A phenylalanine on a helix of the target, a metallopeptidase, marks this site: an aromatic ring among charged side chains, contacted by the CDR3 loop of a nanobody binder. The structures and outcomes here all come from computation, with nothing measured in the lab.

Target sequence: MKQLALLGLDIETLSRPKEAALDGKVVNMTSFAFVLMTPQGEMATLYVRLPANLQTLRGYHVDFNTLEWWLDSEMISEPVRDAQRAGWTLEEPVGMLMYNGTMGDVVTLNTETYTLEYLINTFIKQVSEARKEYGKIHAVGNGPDFDMVIYEAFMASEFPKLDCMPYHFSEVGSSRTLKALARANMEECEYFALEKEAEAGANSAASFIMREMATKVSSDFMAKLAFVPNWHDALFDSLNETIFNHLIIEKL

Starting nanobody: QVQLQESGGGLVQAGGSLRLSCTTSGRLFSTYALSWFRQAPGEEREFVGAIRLSGDLTYYADSVKGRFTISRDNAKNTFYLQMNSLKTEDTAVYYCAAARKSPPQFLEKADYWGQGTQVTVSS

Backbone model:
């Protein structure tokens, strides 16, 4: 029996889909991260920070209350706030693709040399290889009616002639459904233990990523990508969600 | 299992005050925020304000700033929405919600919801 491969998506935005739709606009997406995780614990990640100010000039939607939250809210750690603000002024997307057979082996691409299209296509190829090996990918958003909807609208607007989806629509599911099933079928202490394990796993993966960047990419690239291993960073949140869903599936 | 329960709703005259409570059961990580939303009949649920569990940091929608205050009592696992200078347009069912991975005004990203309590402001 084949085991499940997961593809998690998390995004950070300056508005909600309904707000943008009421104005006939596309959501301003400040960053996104995909995490592909095999049953054996191999991970591949695509993390991209997008120039939010240029999107605004092109007419992408910004909700003032959401912008105010990013700028002024005490709910956000200062490193995450600084990373968001630094990313807004980017003149071009900055992205990083990493892959390993376990958390020990990685391929790091320096996006100063590669286009966003190249990084996305390379990641799609990695997802296709996993689909071939495991038969099916389960792509999860929290929920997909937010994450996938925003991602798809953004990519259709920016790349109208390309298929930028690493998943098929039939592969899309909701981590909220997985979490609801887990809560119904596990003791509270078991569910909480998985949540803690996922946080530890995300912290471990984030620490590994930080060490790899420190040794393999320029300080200018690190400053532009602005990965912060903390909540509200798209890659950190995607790592946590994907690992948590993986742990849930193993227990169910 | 985390459960949220609102209480304290009722009928109040315009210009009056009312305090809502949201009692939590089960465990929430300190990285969660508790939010208040409200929904008038036939309208979309809208954000009112939030408090982050770590540090008691608050954030409010513009329509309620200066009139509403969120606070908490850790000993009772209870969060409060103090509503002052009430207007008829504040009439709604008020819900509490909890989330940790998004701006607290993103109702689509809330992990947990209460069942709601009715507030009616008469002229």
């Amino acid at each position: 029996m084949k085991q499940l491969a997961l593809l998690g998506l998390d995004i950070e935005t300056l508005s909600r889909p309904k707000e943008a739709a009421l104005d006939g606009k596309v959501v301003n997406m400040t960053s996104f991260a995909f995490v592909l995780m095999t049953p054996q614990g191999e991970m591949a990640t695509l993390y991209v920070r997008l120039p939010a100010n240029l999107q605004t000039l092109r007419g992408y939607h910004v909700d003032f209350n959401t912008l105010e939250w990013w700028l002024d809210s005490e709910m956000i750690s200062e490193p995450v706030r600084d990373a968001q603000r630094a990313g807004w002024t980017l003149e071009e997307p900055v992205g990083m693709l990493m892959y390993n057979g376990t958390m020990g082996d990685v391929v790091t691409l320096n996006t100063e040399t590669y286009t966003l299209e190249y990084l996305i296509n390379t990641f799609i190829k990695q997802v296709s290889e996993a689909r071939k090996e495991y038969g099916k990918i389960h792509a999860v958003g929290n929920g997909p009616d937010f994450d996938m909807v925003i991602y798809e609208a953004f990519m259709a607007s920016e790349f109208p002639k390309l298929d930028c989806m690493p998943y098929h629509f039939s592969e899309v599911g909701s981590s909220r459904t997985l979490k609801a099933l887990a809560r119904a079928n596990m003791e509270e202490c078991e569910y909480f233990a998985l949540e803690k394990e996922a946080e530890a796993g995300a912290n471990s993966a984030a620490s590994f990523i930080m060490r790899e960047m420190a040794t393999k990419v320029s300080s200018d690239f690190m400053a532009k990508l602005a990965f912060v291993p903390n909540w509200h960073d798209a890659l950190f949140d995607s790592l946590n969600e994907t690992i948590f869903n993986h742990l849930i599936i193993e227990k169910l | 299992q985390v459960q949220l329960q609102e209480s304290g709703g009722g009928l109040v005259q315009a210009g009056g005050s009312l305090r809502l409570s949201c009692t939590t059961s089960g465990r929430l990580f300190s990285t969660y925020a508790l939010s208040w939303f409200r929904q008038a009949p036939g309208e979309e649920r809208e954000f009112v304000g939030a408090i982050r569990l770590s540090g008691d940091l608050t954030y409010y929608a513009d329509s309620v700033k200066g009139r509403f205050t969120i606070s908490r009592d850790n000993a009772k696992n209870t969060f409060y929405l103090q509503m002052n200078s009430l207007k008829t347009e504040d009439t709604a069912v008020y819900y509490c919600a909890a989330a940790r991975k998004s701006p607290p005004q993103f109702l689509e990203k809330a992990d947990y919801w209460g069942q709601g309590t009715q507030v009616t402001v008469s002229s």

Numbering is sequential along each chain and follows no antibody scheme, and that ring is the target's Phe146. Each trial mutates the incumbent, the best design so far.

Trial 1 is D111K in CDR3, where the aspartate forms a salt bridge with target Lys179. Predicted affinity is far lower, and the nanobody can no longer be placed reliably. Reversing the charge probably turns attraction into repulsion.

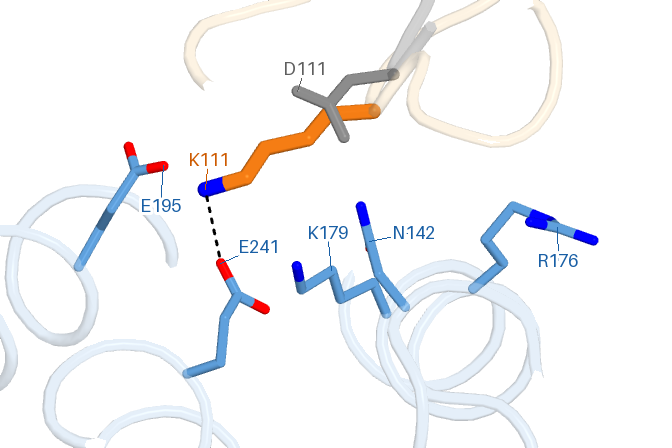
D111K with target Arg176, Lys179 and Glu195, showing the old side chain in gray, the new one in orange and target residues in blue. In every panel, a dashed line is a polar contact in that particular model; some don't hold up in repeat predictions, and the text doesn't count them.

Trial 2, R52L, changes a CDR2 arginine that rests against target Met75 and hydrogen-bonds to its backbone. The mutation is predicted to be neutral and is not kept. Leucine loses the hydrogen bond but still touches Met75, suggesting that nonpolar contact is enough here.

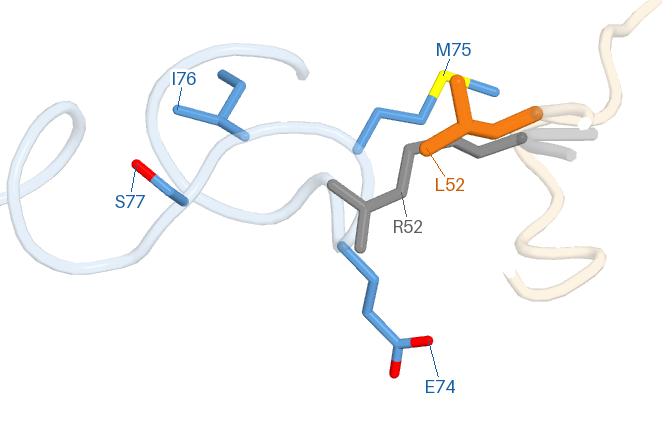
R52L beside target Glu74, Met75 and Ile76.

Trial 3 is F106V, at a CDR3 ring nestled against target Ser15, Arg16, Thr66 and Phe146. The modelled interaction gets much weaker, with no dependable binding geometry. A short, branched valine probably cannot span that surface.

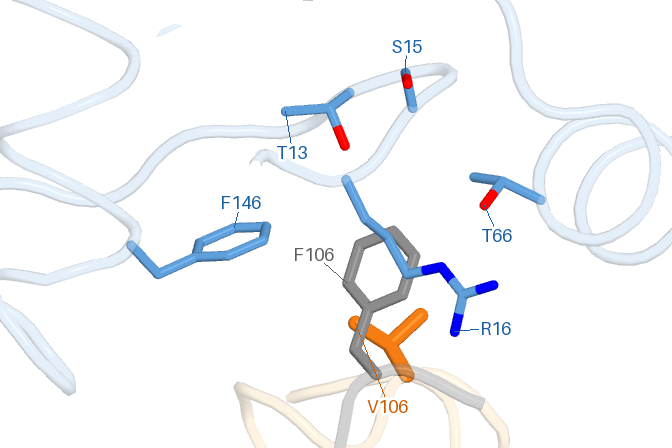
F106V among target Ser15, Arg16, Thr66 and Phe146.

Trial 4, F106N, swaps the same ring for a small amide. This is a far poorer predicted binder, and its placement is uncertain. Although several neighbours are polar, asparagine likely cannot replace the broad hydrophobic face of phenylalanine.

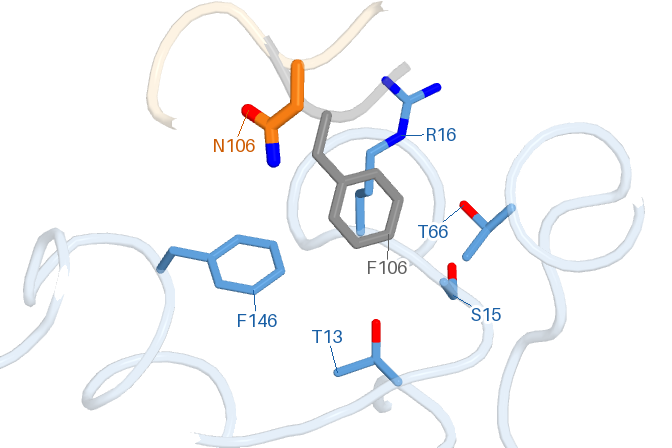
F106N among target Ser15, Arg16, Thr66 and Phe146.

Trial 5 makes S102R in CDR3, where serine only grazes target Trp69 and His232. It is predicted to be strongly deleterious, and no convincing complex emerges. The serine's faint contacts do not explain this, though arginine may simply lack room.

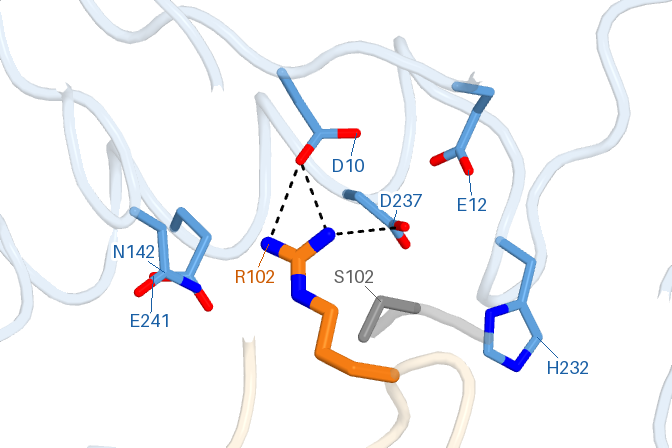
S102R with target Asp10, Glu12, His232 and Asp237.

Trial 6, D111W, puts a bulky aromatic in place of the aspartate paired with target Lys179. The variant is far inferior by the score and has no trustworthy pose. Tryptophan and lysine both remove the negative charge and add bulk, so either effect could underlie the losses at this position.

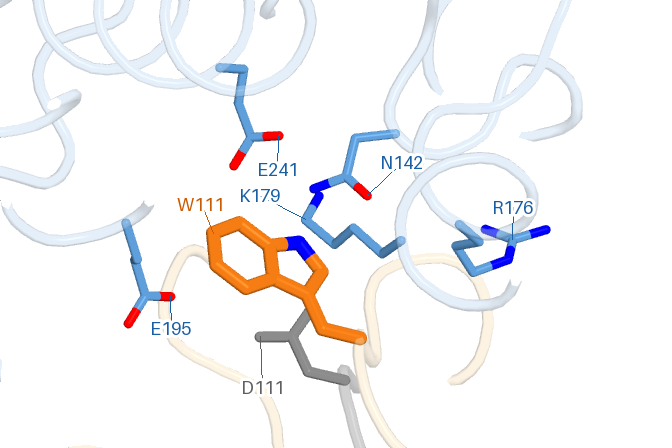
D111W with target Arg176, Lys179 and Glu195.

Trial 7 is F106Y, adding a hydroxyl to the ring that meets target Ser15, Arg16, Thr66 and Phe146. Predicted affinity is lower, though the drop is smaller than with valine or asparagine. The pose is too uncertain to read contacts from, but keeping an aromatic ring plausibly limits the damage.

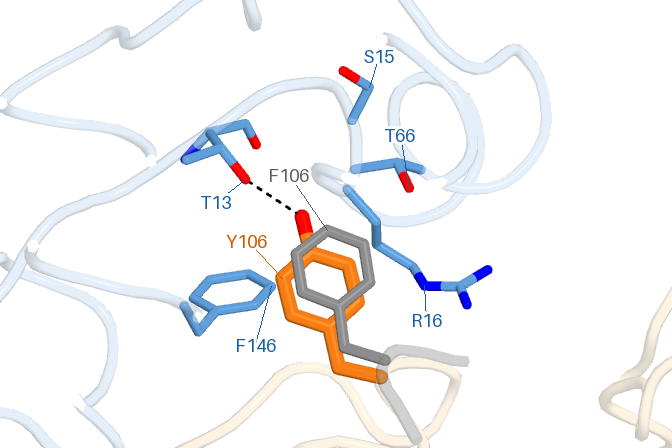
F106Y among target Thr13, Ser15, Arg16 and Phe146.

Trial 8 makes K109R, still on the starting design. This CDR3 lysine lies against target Asn142 and Phe146, hydrogen-bonds to the Asn142 backbone and pairs with Asp147. The modelled interaction gets much stronger, and K109R is carried forward.

Arginine retains the backbone bond, the Phe146 contact and the Asp147 salt bridge, and adds a bridge to target Asp10. Its broad guanidinium group probably serves more acceptors at once than lysine's amine can. Shifts elsewhere may contribute: binder Tyr59 gains contact with target Met75, and binder Lys101 is no longer close to the like charge of target Lys179.

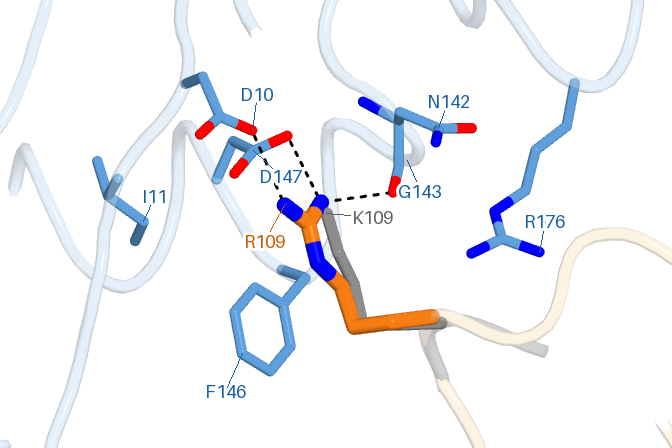
K109R with target Asp10, Asn142, Phe146 and Asp147.

Trial 9 is S102T, at a serine that in the new incumbent just brushes target His232. The result is a poorer predicted binder. Threonine makes only glancing contact with Trp69 and His232, while binder Lys101 loses a backbone hydrogen bond to His232. Taken with S102R, this suggests that the loop has little tolerance for extra bulk here.

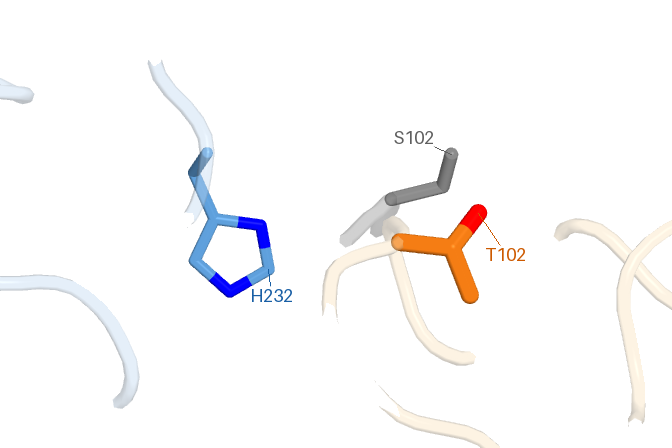
S102T beside target His232.

Trial 10, P103I, replaces a CDR3 proline lying against target Trp69 and Trp70. Predicted affinity is much lower, and the model cannot settle on a complex. Isoleucine is also hydrophobic, so the missing feature may be proline's compact shape or its restraint on the backbone.

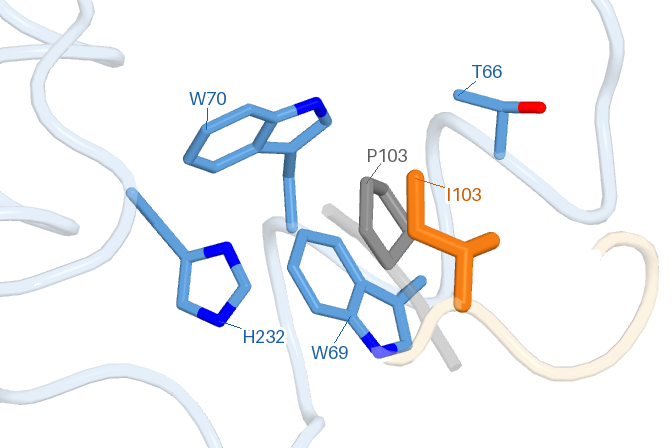
P103I with target Thr66, Trp69, Trp70 and His232.

Trial 11 tries P103W at the same proline beside the target's tryptophans. This too is predicted to be strongly deleterious, leaving no reliable contacts to inspect. As with isoleucine, the loop may lose a turn that proline supports, and an indole needs much more space.

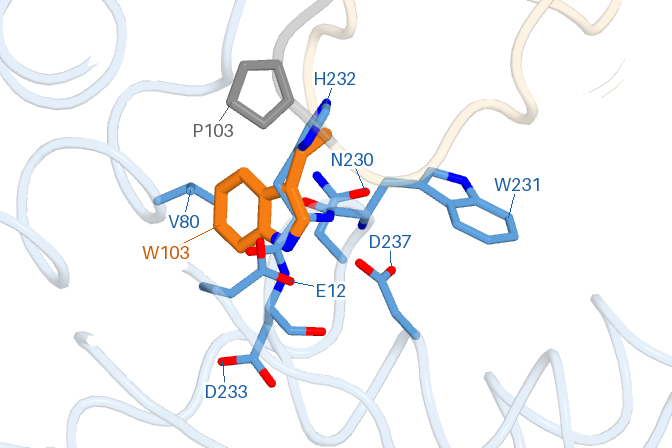
P103W laid onto the earlier design's pose, with target Trp231, His232 and Asp237.

Trial 12 repeats F106Y, now alongside K109R, with the phenylalanine still contacting target Ser15, Arg16, Thr66 and Phe146. By the score it is inferior to the incumbent. This time the pose is readable: tyrosine keeps those contacts and adds hydrogen bonds to target Thr13 and the backbones of Thr13 and Ser15. Those gains do not explain the loss. Burying a hydroxyl may cost more than the bonds repay, and binder Lys101 is again close to target Lys179.

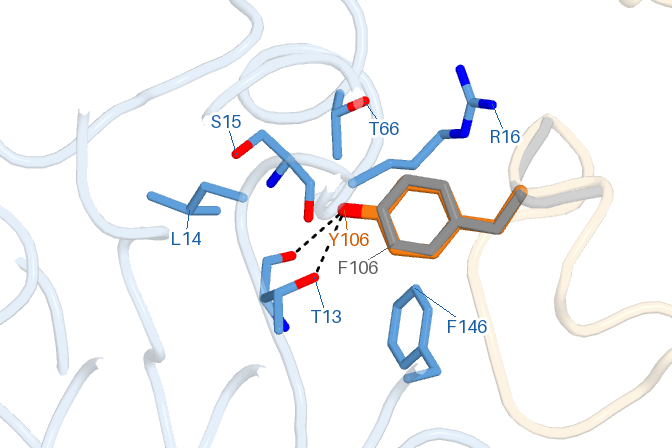
F106Y with target Thr13, Ser15, Arg16, Thr66 and Phe146.

Trial 13 is F29S in CDR1, where the ring leans on target Phe192 and Glu195. The mutation is predicted to be beneficial and joins K109R in the incumbent. Serine touches only Phe192, but the backbone of binder Arg27 gains hydrogen bonds to target Arg183 and Glu188. A smaller residue may let CDR1 settle more favorably, although other contacts disappear, including a hydrogen bond from binder Tyr32 to target Glu195.

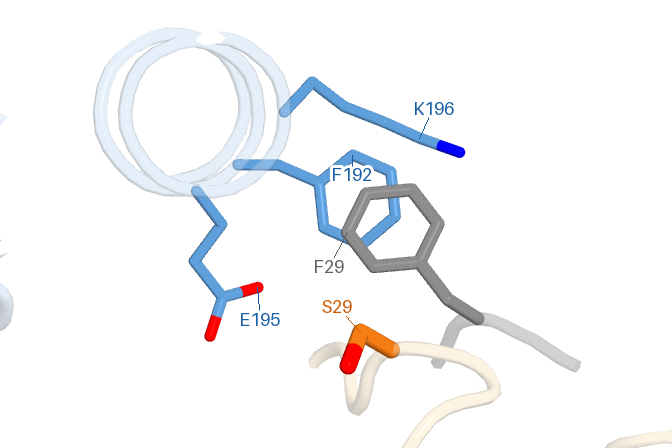
F29S beside target Phe192, Glu195 and Lys196.

Trial 14, R27Y, changes that CDR1 arginine, which besides its backbone bonds lies against target Glu188 and Phe192. The modelled interaction gets weaker. Tyrosine keeps the Phe192 contact and the backbone bond to Glu188, but loses the Arg183 bond and the packing against Glu188. Binder Ser29 also parts from Phe192. A flexible, positive side chain probably suits this acidic edge better.

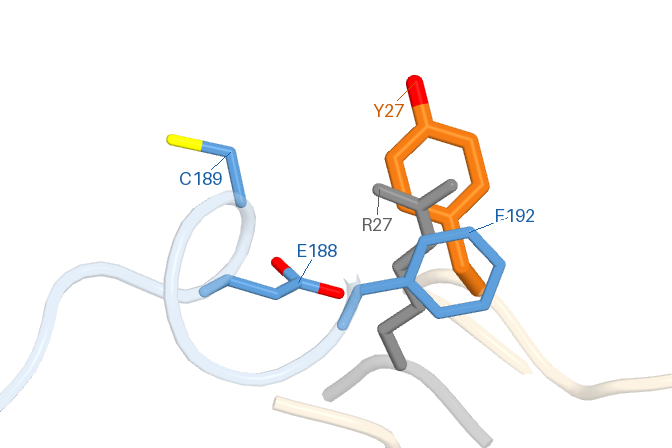
R27Y beside target Glu188, Cys189 and Phe192.

The best design overall is F29S+K109R, a far better predicted binder than the start, with a confidently modelled interface.

Final nanobody: QVQLQESGGGLVQAGGSLRLSCTTSGRLSSTYALSWFRQAPGEEREFVGAIRLSGDLTYYADSVKGRFTISRDNAKNTFYLQMNSLKTEDTAVYYCAAARKSPPQFLERADYWGQGTQVTVSS

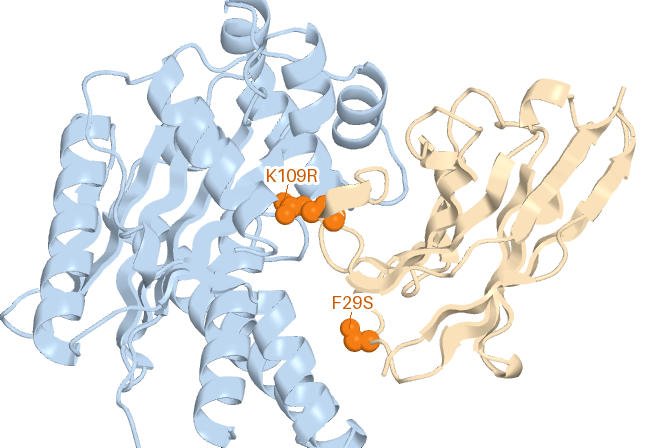
The whole final complex, with the target pale blue, the binder pale orange and the F29S+K109R side chains as orange spheres.

The predictions favor an interface carried by CDR3. They prefer arginine at binder position 109, reaching past target Phe146 to Asp147 and nearby backbone, and phenylalanine at 106 against target Arg16 and Phe146. They also favor proline at 103 beside target Trp69 and Trp70, a small serine at 102, and aspartate at 111 facing the target's basic patch, where its partner is Lys179 at the start and Arg176 in the final model.

Outside CDR3, the preferred binder residues are Ser29 and Arg27 near target Phe192, while position 52 accepts arginine or leucine against target Met75. The changes to avoid, by these predictions, are a positive or bulky residue at 111, extra size at 102, replacing Pro103, tyrosine at 27, and shrinking or hydroxylating the ring at 106, even when the hydroxyl adds hydrogen bonds.